User: The target is the allophycocyanin alpha chain from Cyanophyceae.

Target sequence: MFKPLTRLTIDADGRYATDQELQFLQDFLDTAETRVSAYEKIRDNEEQIIHRWEAQKRSLPQDTFHMGDRDVTEICRRDMTNVFRCSITAILFGDLDRLREGLLIWYQTIVRAYNYTEYAKISYKVIQETVKDFLEPDEVAMVLPALKLDHTILSS

Starting binder: DISDKIFKNLLKFLTKLADRILELALNWDSDGSNDEDFKKAFKFFIKVAEKFLEFFEKEKKKKK

Computed backbone of the complex, before any changes:
């Protein structure tokens, strides 16, 4: 949303925008109610979603709650909560560039520095399944691109 | 010229409003007062965006 709006302000100075240049705004309007519904359901159920994600992750044969002798459960929960909030907020205007540039690129450096990449791979894959229990199929379709971007960048 | 200035100013307004809505959306841990402000602001954004597209459609027809 934000880059197209800014570019249109610059590029359409002294002329009308084309239908193609305005398509992003029409696409937003066509999907806005679904995006808000997904956001509000996740906001209202955040604690339940995170607890279910943690339970689903704990049911896997690979231990993702210890790094050596250190229990990282609380760190993982805090970090998932923070990233998840940014990701669901980003879908309100469908602006994944802002999510990538505002959070994921710098957080990727942290994940790499602490050797959490394999834990991130599991964590950000599991959350994609977890949200399906709380959302309608069209709402899942709106959210998944942001959650898949989280997985792609943070597991790299 | 005047239509172009109105168009540009509306785009800037939509951008600033979207920024404010995202700030409200990120702060949902508050006592819930931001949730009502978020909903009102988001509905207002939708209405302004709809009117913007309607206005632009009318301006395109005039330029024929």
């Amino acid at each position: 949303m934000f880059k197209p709006l800014t570019r249109l302000t610059i590029d359409a100075d002294g002329r009308y925008a084309t239908d193609q240049e305005l398509q992003f705004l029409q696409d937003f309007l066509d999907t806005a109610e679904t995006r808000v519904s997904a956001y509000e359901k996740i906001r209202d159920n955040e604690e339940q979603i995170i607890h279910r994600w943690e339970a689903q992750k704990r049911s896997l044969p690979q231990d993702t709650f210890h790094m050596g002798d250190r229990d990282v459960t609380e760190i993982c929960r805090r970090d998932m909560t923070n990233v998840f909030r940014c990701s669901i907020t980003a879908i309100l205007f469908g602006d994944l560039d802002r999510l990538r540039e505002g959070l994921l690129i710098w957080y990727q450096t942290i994940v790499r520095a602490y050797n959490y990449t394999e834990y991130a791979k599991i964590s950000y894959k599991v959350i994609q399944e977890t949200v399906k229990d709380f959302l309608e199929p069209d709402e899942v379709a709106m959210v998944l691109p942001a959650l898949k971007l989280d997985h792609t960048i943070l597991s790299s | 010229d005047i239509s172009d200035k109105i168009f540009k100013n509306l785009l800037k307004f939509l951008t600033k409003l979207a920024d404010r809505i995202l700030e409200l959306a990120l702060n949902w841990d508050s006592d819930g007062s931001n949730d009502e402000d978020f909903k009102k602001a988001f509905k207002f954004f939708i209405k302004v965006a709809e009117k913007f597209l309607e206005f632009f459609e009318k301006e395109k027809k005039k330029k024929k």

Every structure and binding effect discussed here is computed rather than measured.

The first trial is Lys63Glu, where the binder's lysine rests against the target's Tyr16. What happens?

Reply: Predicted binding is essentially unchanged, so the starting design remains the current lead. Glutamate also rests against Tyr16, suggesting that charge matters little to this contact.

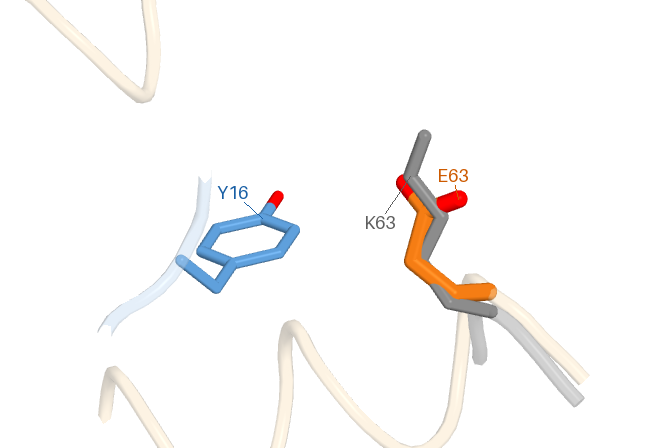
Lys63Glu beside Tyr16, with the old side chain gray, the new one orange and target residues blue. Throughout, dashed lines are the polar contacts of just the one model drawn; some don't hold up in repeat predictions, and the text doesn't count them.

User: What about Leu14Met/Ala18Leu? In the binder's first helix, Leu14 touches the target's Leu5, and Ala18 its Phe2 and Phe93.

Reply: The pair is predicted to weaken binding and is dropped. No reliable bound arrangement emerges. Leucine may crowd the two rings, but neither replacement is tested alone.

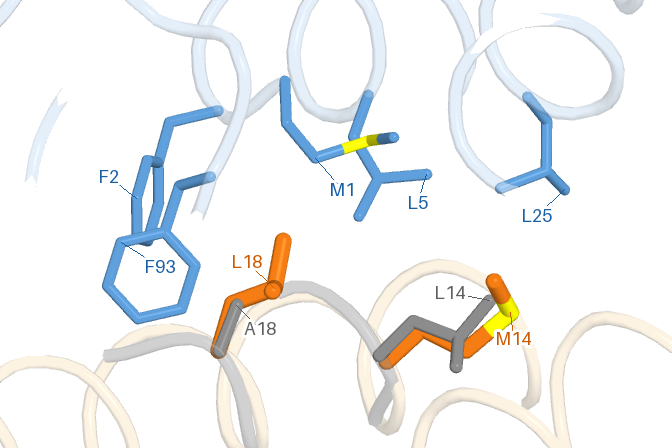
Leu14Met/Ala18Leu with the target's Phe2, Leu5 and Phe93.

User: Next is Phe7Tyr/Lys39Arg. The binder's Phe7 grazes the target's Ala12 and Ala17, while Lys39 forms a salt bridge with its Glu40.

Reply: This design is superior by the score and becomes the current lead. Tyr7 hydrogen-bonds to the backbone of Ala17, and Arg39 keeps the salt bridge while also packing against Glu40. Either could help, so the credit cannot be assigned.

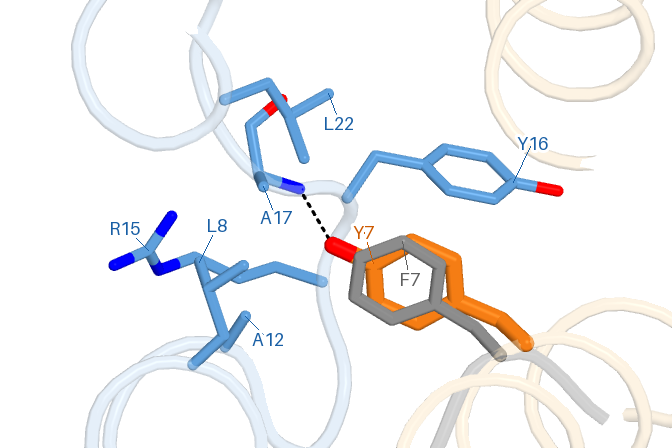
Phe7Tyr near the target's Ala12, Tyr16 and Ala17.

User: How does Ser3Glu fare? The binder's serine only brushes the target's Tyr16.

Reply: It scores about level with the current lead and is not kept. Glu3 gains a hydrogen bond to Tyr16, but near the binder's tip that may merely replace a bond to water.

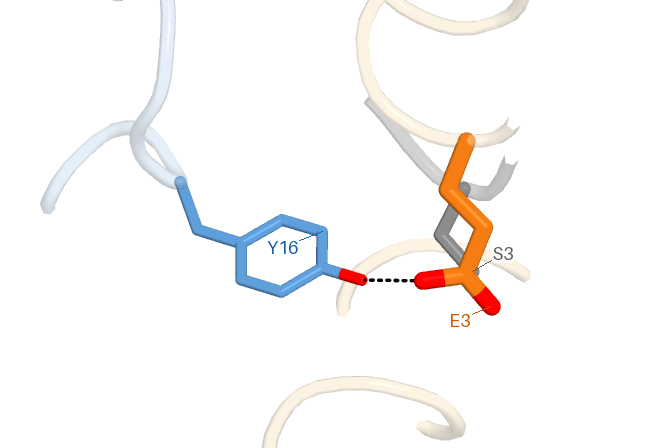
Ser3Glu beside the target's Tyr16.

User: And Ala49Arg? This alanine in the binder's second helix sits against the target's Leu25 and Leu29.

Reply: Binding is predicted to weaken sharply, so alanine stays. The model cannot place the variant with confidence. A long, charged side chain probably finds neither room nor a partner among those leucines.

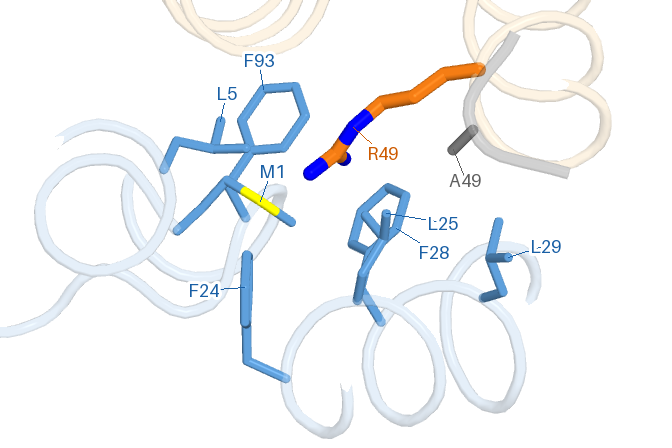
Ala49Arg laid onto the earlier design's pose, near the target's Leu25, Phe28 and Leu29.

User: What does Phe38Lys do? The binder's ring packs against the target's Tyr39 and Leu92.

Reply: It is inferior by the score and is set aside, with no dependable bound structure. Lysine likely gives up broad hydrophobic contact while bringing a charge into a nonpolar patch.

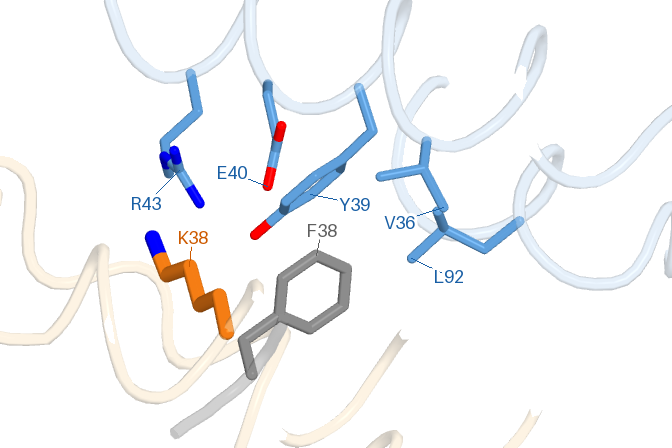
Phe38Lys laid onto the earlier design's pose, near the target's Val36, Tyr39 and Leu92.

User: The next trial is Glu59Gln, at a binder residue leaning on the target's Tyr16.

Reply: Predicted binding holds steady, and the current lead stands. Glutamine keeps the contact, so its similar shape seems to suffice without the charge.

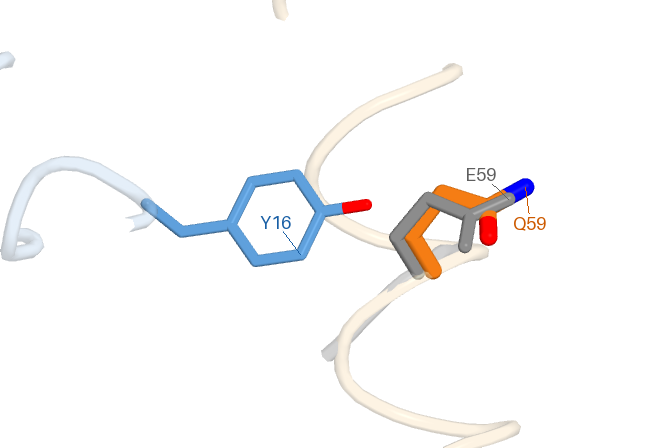
Glu59Gln beside the target's Tyr16.

User: What about Ala25Ile/Leu53Glu? The binder's Ala25 touches the target's Tyr39 and hydrogen-bonds to it through the backbone. Leu53 meets the target's Leu22, Leu25 and Gln26.

Reply: Together they are predicted to weaken binding greatly and are discarded. The binder's placement becomes uncertain. Isoleucine could crowd Tyr39, glutamate could be costly beside the leucines, or both.

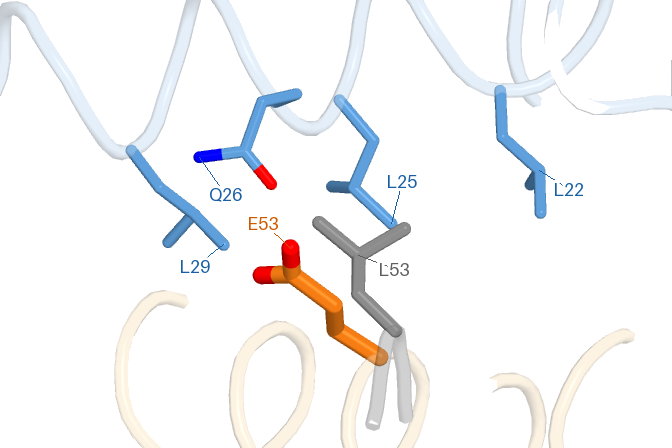
Leu53Glu with the target's Leu22, Leu25 and Gln26.

User: And Ala25Leu/Phe56Leu? That changes the same alanine against the target's Tyr39, plus a binder ring touching its Tyr16, Ala17 and Leu22.

Reply: By the score this pair is far inferior, and it is dropped with no trustworthy complex to inspect. Both pairs that enlarge the binder's Ala25 fare poorly, hinting at limited room, though neither isolates that replacement.

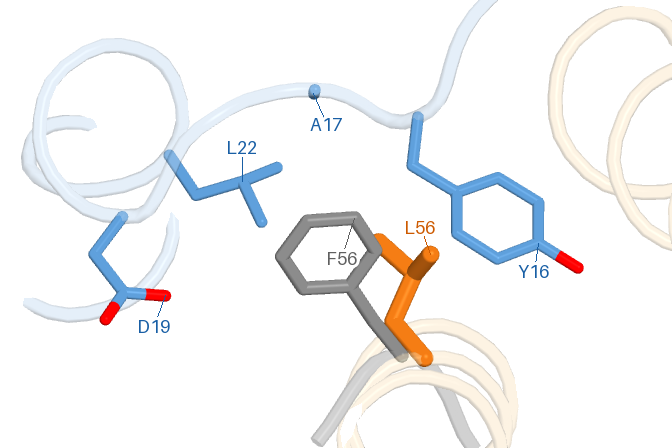
Phe56Leu with the target's Tyr16, Ala17 and Leu22.

User: How about Leu11Phe, where the binder's leucine contacts the target's Leu8?

Reply: There is no clear change in predicted binding, so leucine stays. The ring reaches the target's Thr9 and Leu22 as well as Leu8. The site apparently accommodates extra bulk without rewarding it.

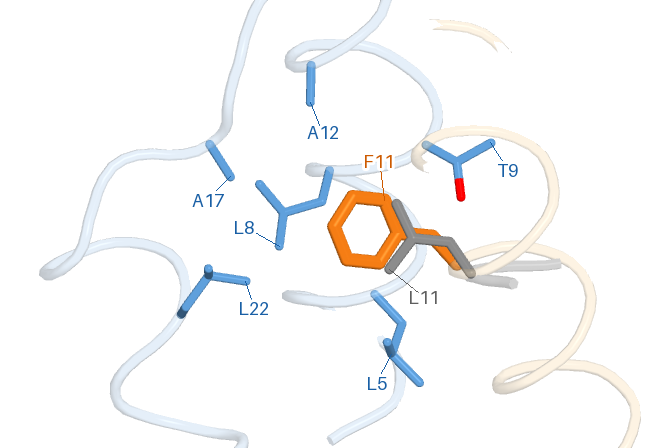
Leu11Phe among the target's Leu8, Thr9 and Leu22.

User: Next comes Leu26Arg/Lys60Tyr. The binder's Leu26 lies against the target's Cys86 and Thr89, and Lys60 forms a salt bridge with its Asp19.

Reply: These replacements are predicted to weaken binding severely and are not kept. No convincing binding mode appears. Arginine may be repelled by the target's nearby Arg85, and tyrosine cannot make the salt bridge, but their effects cannot be separated.

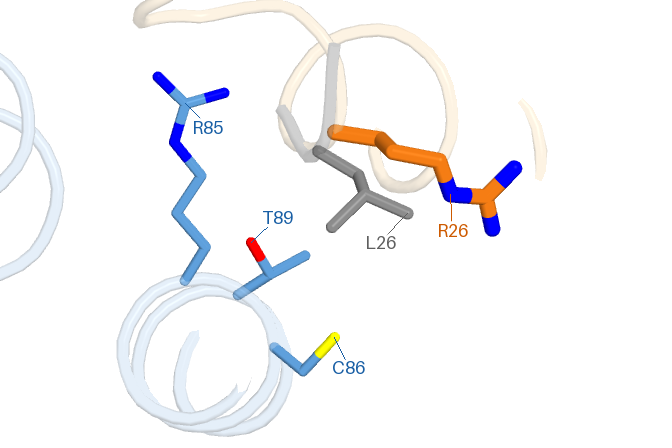
Leu26Arg laid onto the earlier design's pose, near the target's Arg85, Cys86 and Thr89.

User: What happens with Asp35Lys? The binder's aspartate packs and forms a salt bridge with the target's Arg43, while lying close to its negatively charged Asp44.

Reply: The reversal is predicted to strengthen binding and joins the current lead. Lys35 pairs with Asp44 and still packs against Arg43 despite their like charges. The binder's Trp28 also gains a hydrogen bond to the target's Glu46, and Phe38 reaches its Val36. The switch of partners may let this region settle more snugly.

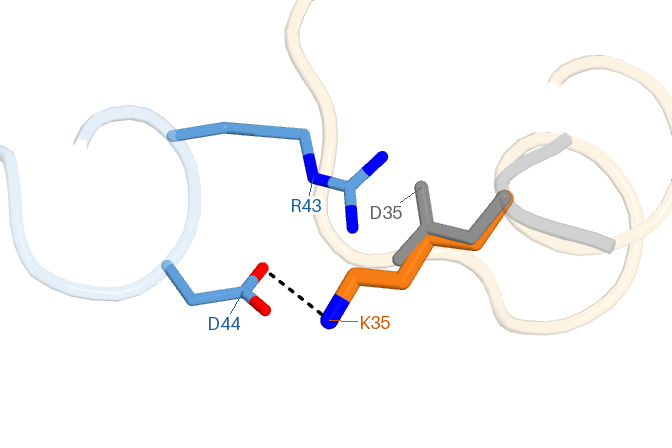
Asp35Lys with the target's Arg43 and Asp44.

User: What if Tyr7Phe restores the original residue? In the current lead, the binder's tyrosine rests on the target's Ala12.

Reply: The score barely moves, and tyrosine is retained. Phenylalanine makes no consistent target contact, so the hydroxyl seems dispensable here. That hints, without proving it, that Lys39Arg supplies the earlier pair's gain.

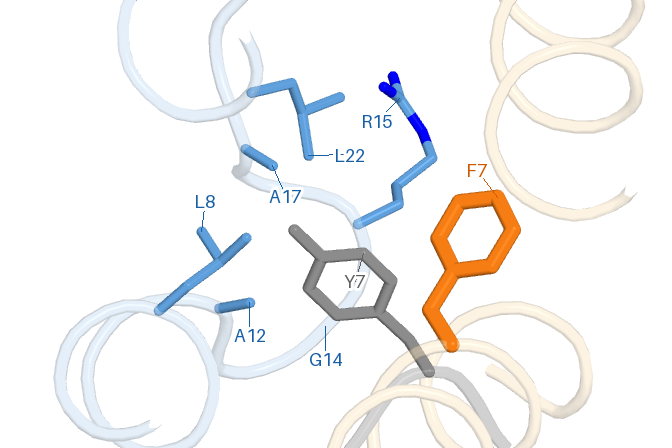
Tyr7Phe near the target's Ala12 and Ala17.

User: And Leu53Arg alone? The binder's leucine touches the target's Leu22, Leu25 and Gln26.

Reply: It is inferior by the score, so leucine stays. Arginine packs against Gln26 and hydrogen-bonds to it, but loses both target leucines. The polar bond probably cannot repay that hydrophobic contact, which also fits the poor result for the pair containing Leu53Glu.

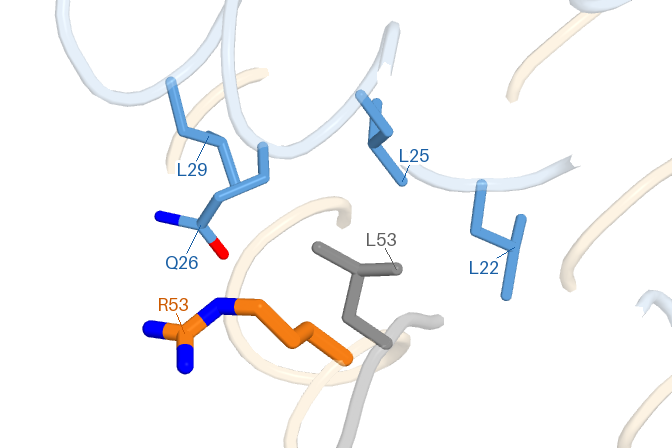
Leu53Arg with the target's Leu22, Leu25 and Gln26.

User: How does Phe56Val do? The binder's ring still spans the target's Tyr16, Ala17 and Leu22.

Reply: It is predicted to strengthen binding substantially, giving a new current lead. Valine touches only Leu22, while the binder's Tyr7 now reaches the target's Tyr16, and Lys8 and Lys12 reach its Ala12 and Thr9. Removing the ring may let the first helix sit better against the target, though the contacts do not fully explain so large a gain. This casts more suspicion on Ala25Leu in the pair with Phe56Leu, although leucine is not tested alone.

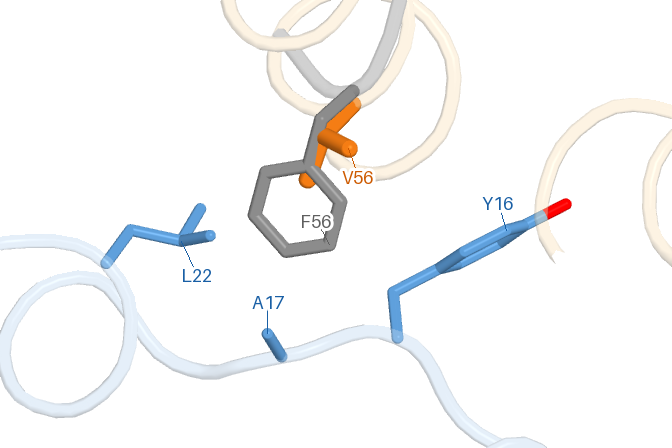
Phe56Val with the target's Tyr16, Ala17 and Leu22.

User: What about Leu22Ile? The binder's Leu22 nestles among the target's Phe2, Thr89, Phe93 and Arg98.

Reply: Predicted binding is about the same, and the current lead stands. Isoleucine loses Arg98 but keeps the other contacts, so a similarly sized hydrophobic side chain seems adequate.

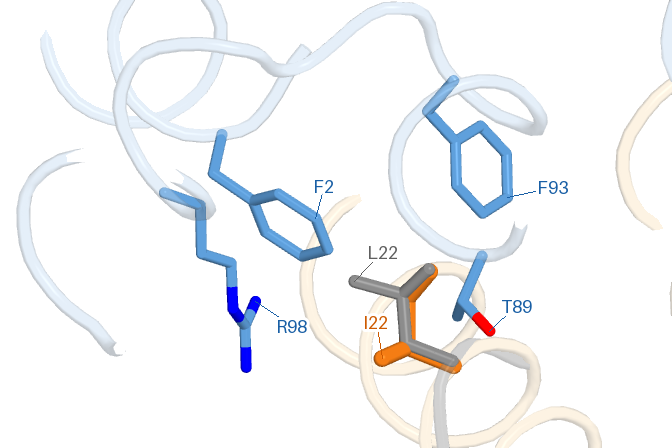
Leu22Ile among the target's Phe2, Thr89, Phe93 and Arg98.

User: Which design is best overall, and what does this target want from a binder?

Reply: The best carries Phe7Tyr/Asp35Lys/Lys39Arg/Phe56Val. It is far superior to the starting design by the score, with a confidently predicted interface.

Final binder: DISDKIYKNLLKFLTKLADRILELALNWDSDGSNKEDFRKAFKFFIKVAEKFLEFVEKEKKKKK

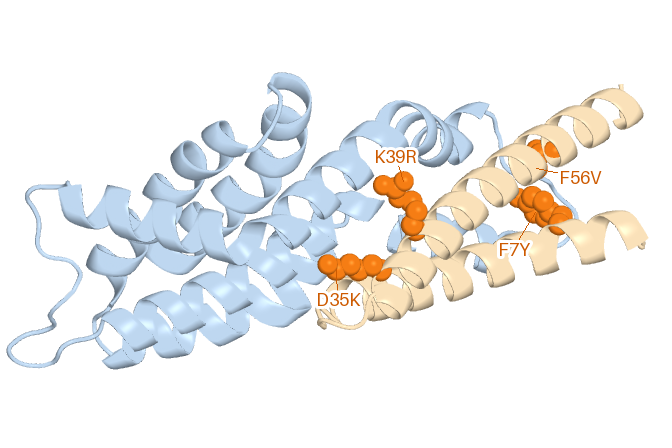
The final complex, with the target pale blue, the binder pale orange and side chains that differ from the start as orange spheres.

The predictions favor a hydrophobic face spread across both binder helices. Binder Ala18, Ile21, Leu22, Phe42 and Phe45 gather around the target's Phe93, Phe38 covers its Tyr39 and Leu92, and Ala49, Phe52 and Leu53 meet its Leu25. Several of these are never varied, so their importance is inferred from contacts, as is that of the binder's Trp28.

Size matters within that face. The predictions favor valine over phenylalanine at binder position 56 and alanine at 49. Alanine is also the safer choice at 18 and 25, on evidence from paired replacements only. Positions 11 and 22 tolerate the hydrophobic alternatives tried.

Around the edge, the favored design pairs binder Lys35, Arg39 and Lys60 with the target's Asp44, Glu40 and Asp19, and binder Asp19 with the target's Arg98. The replacements at binder positions 3, 59 and 63, near the target's Tyr16, make little predicted difference. The predictions argue against putting charges at binder positions 38, 49 and 53, and against trading hydrophobic packing for a lone hydrogen bond.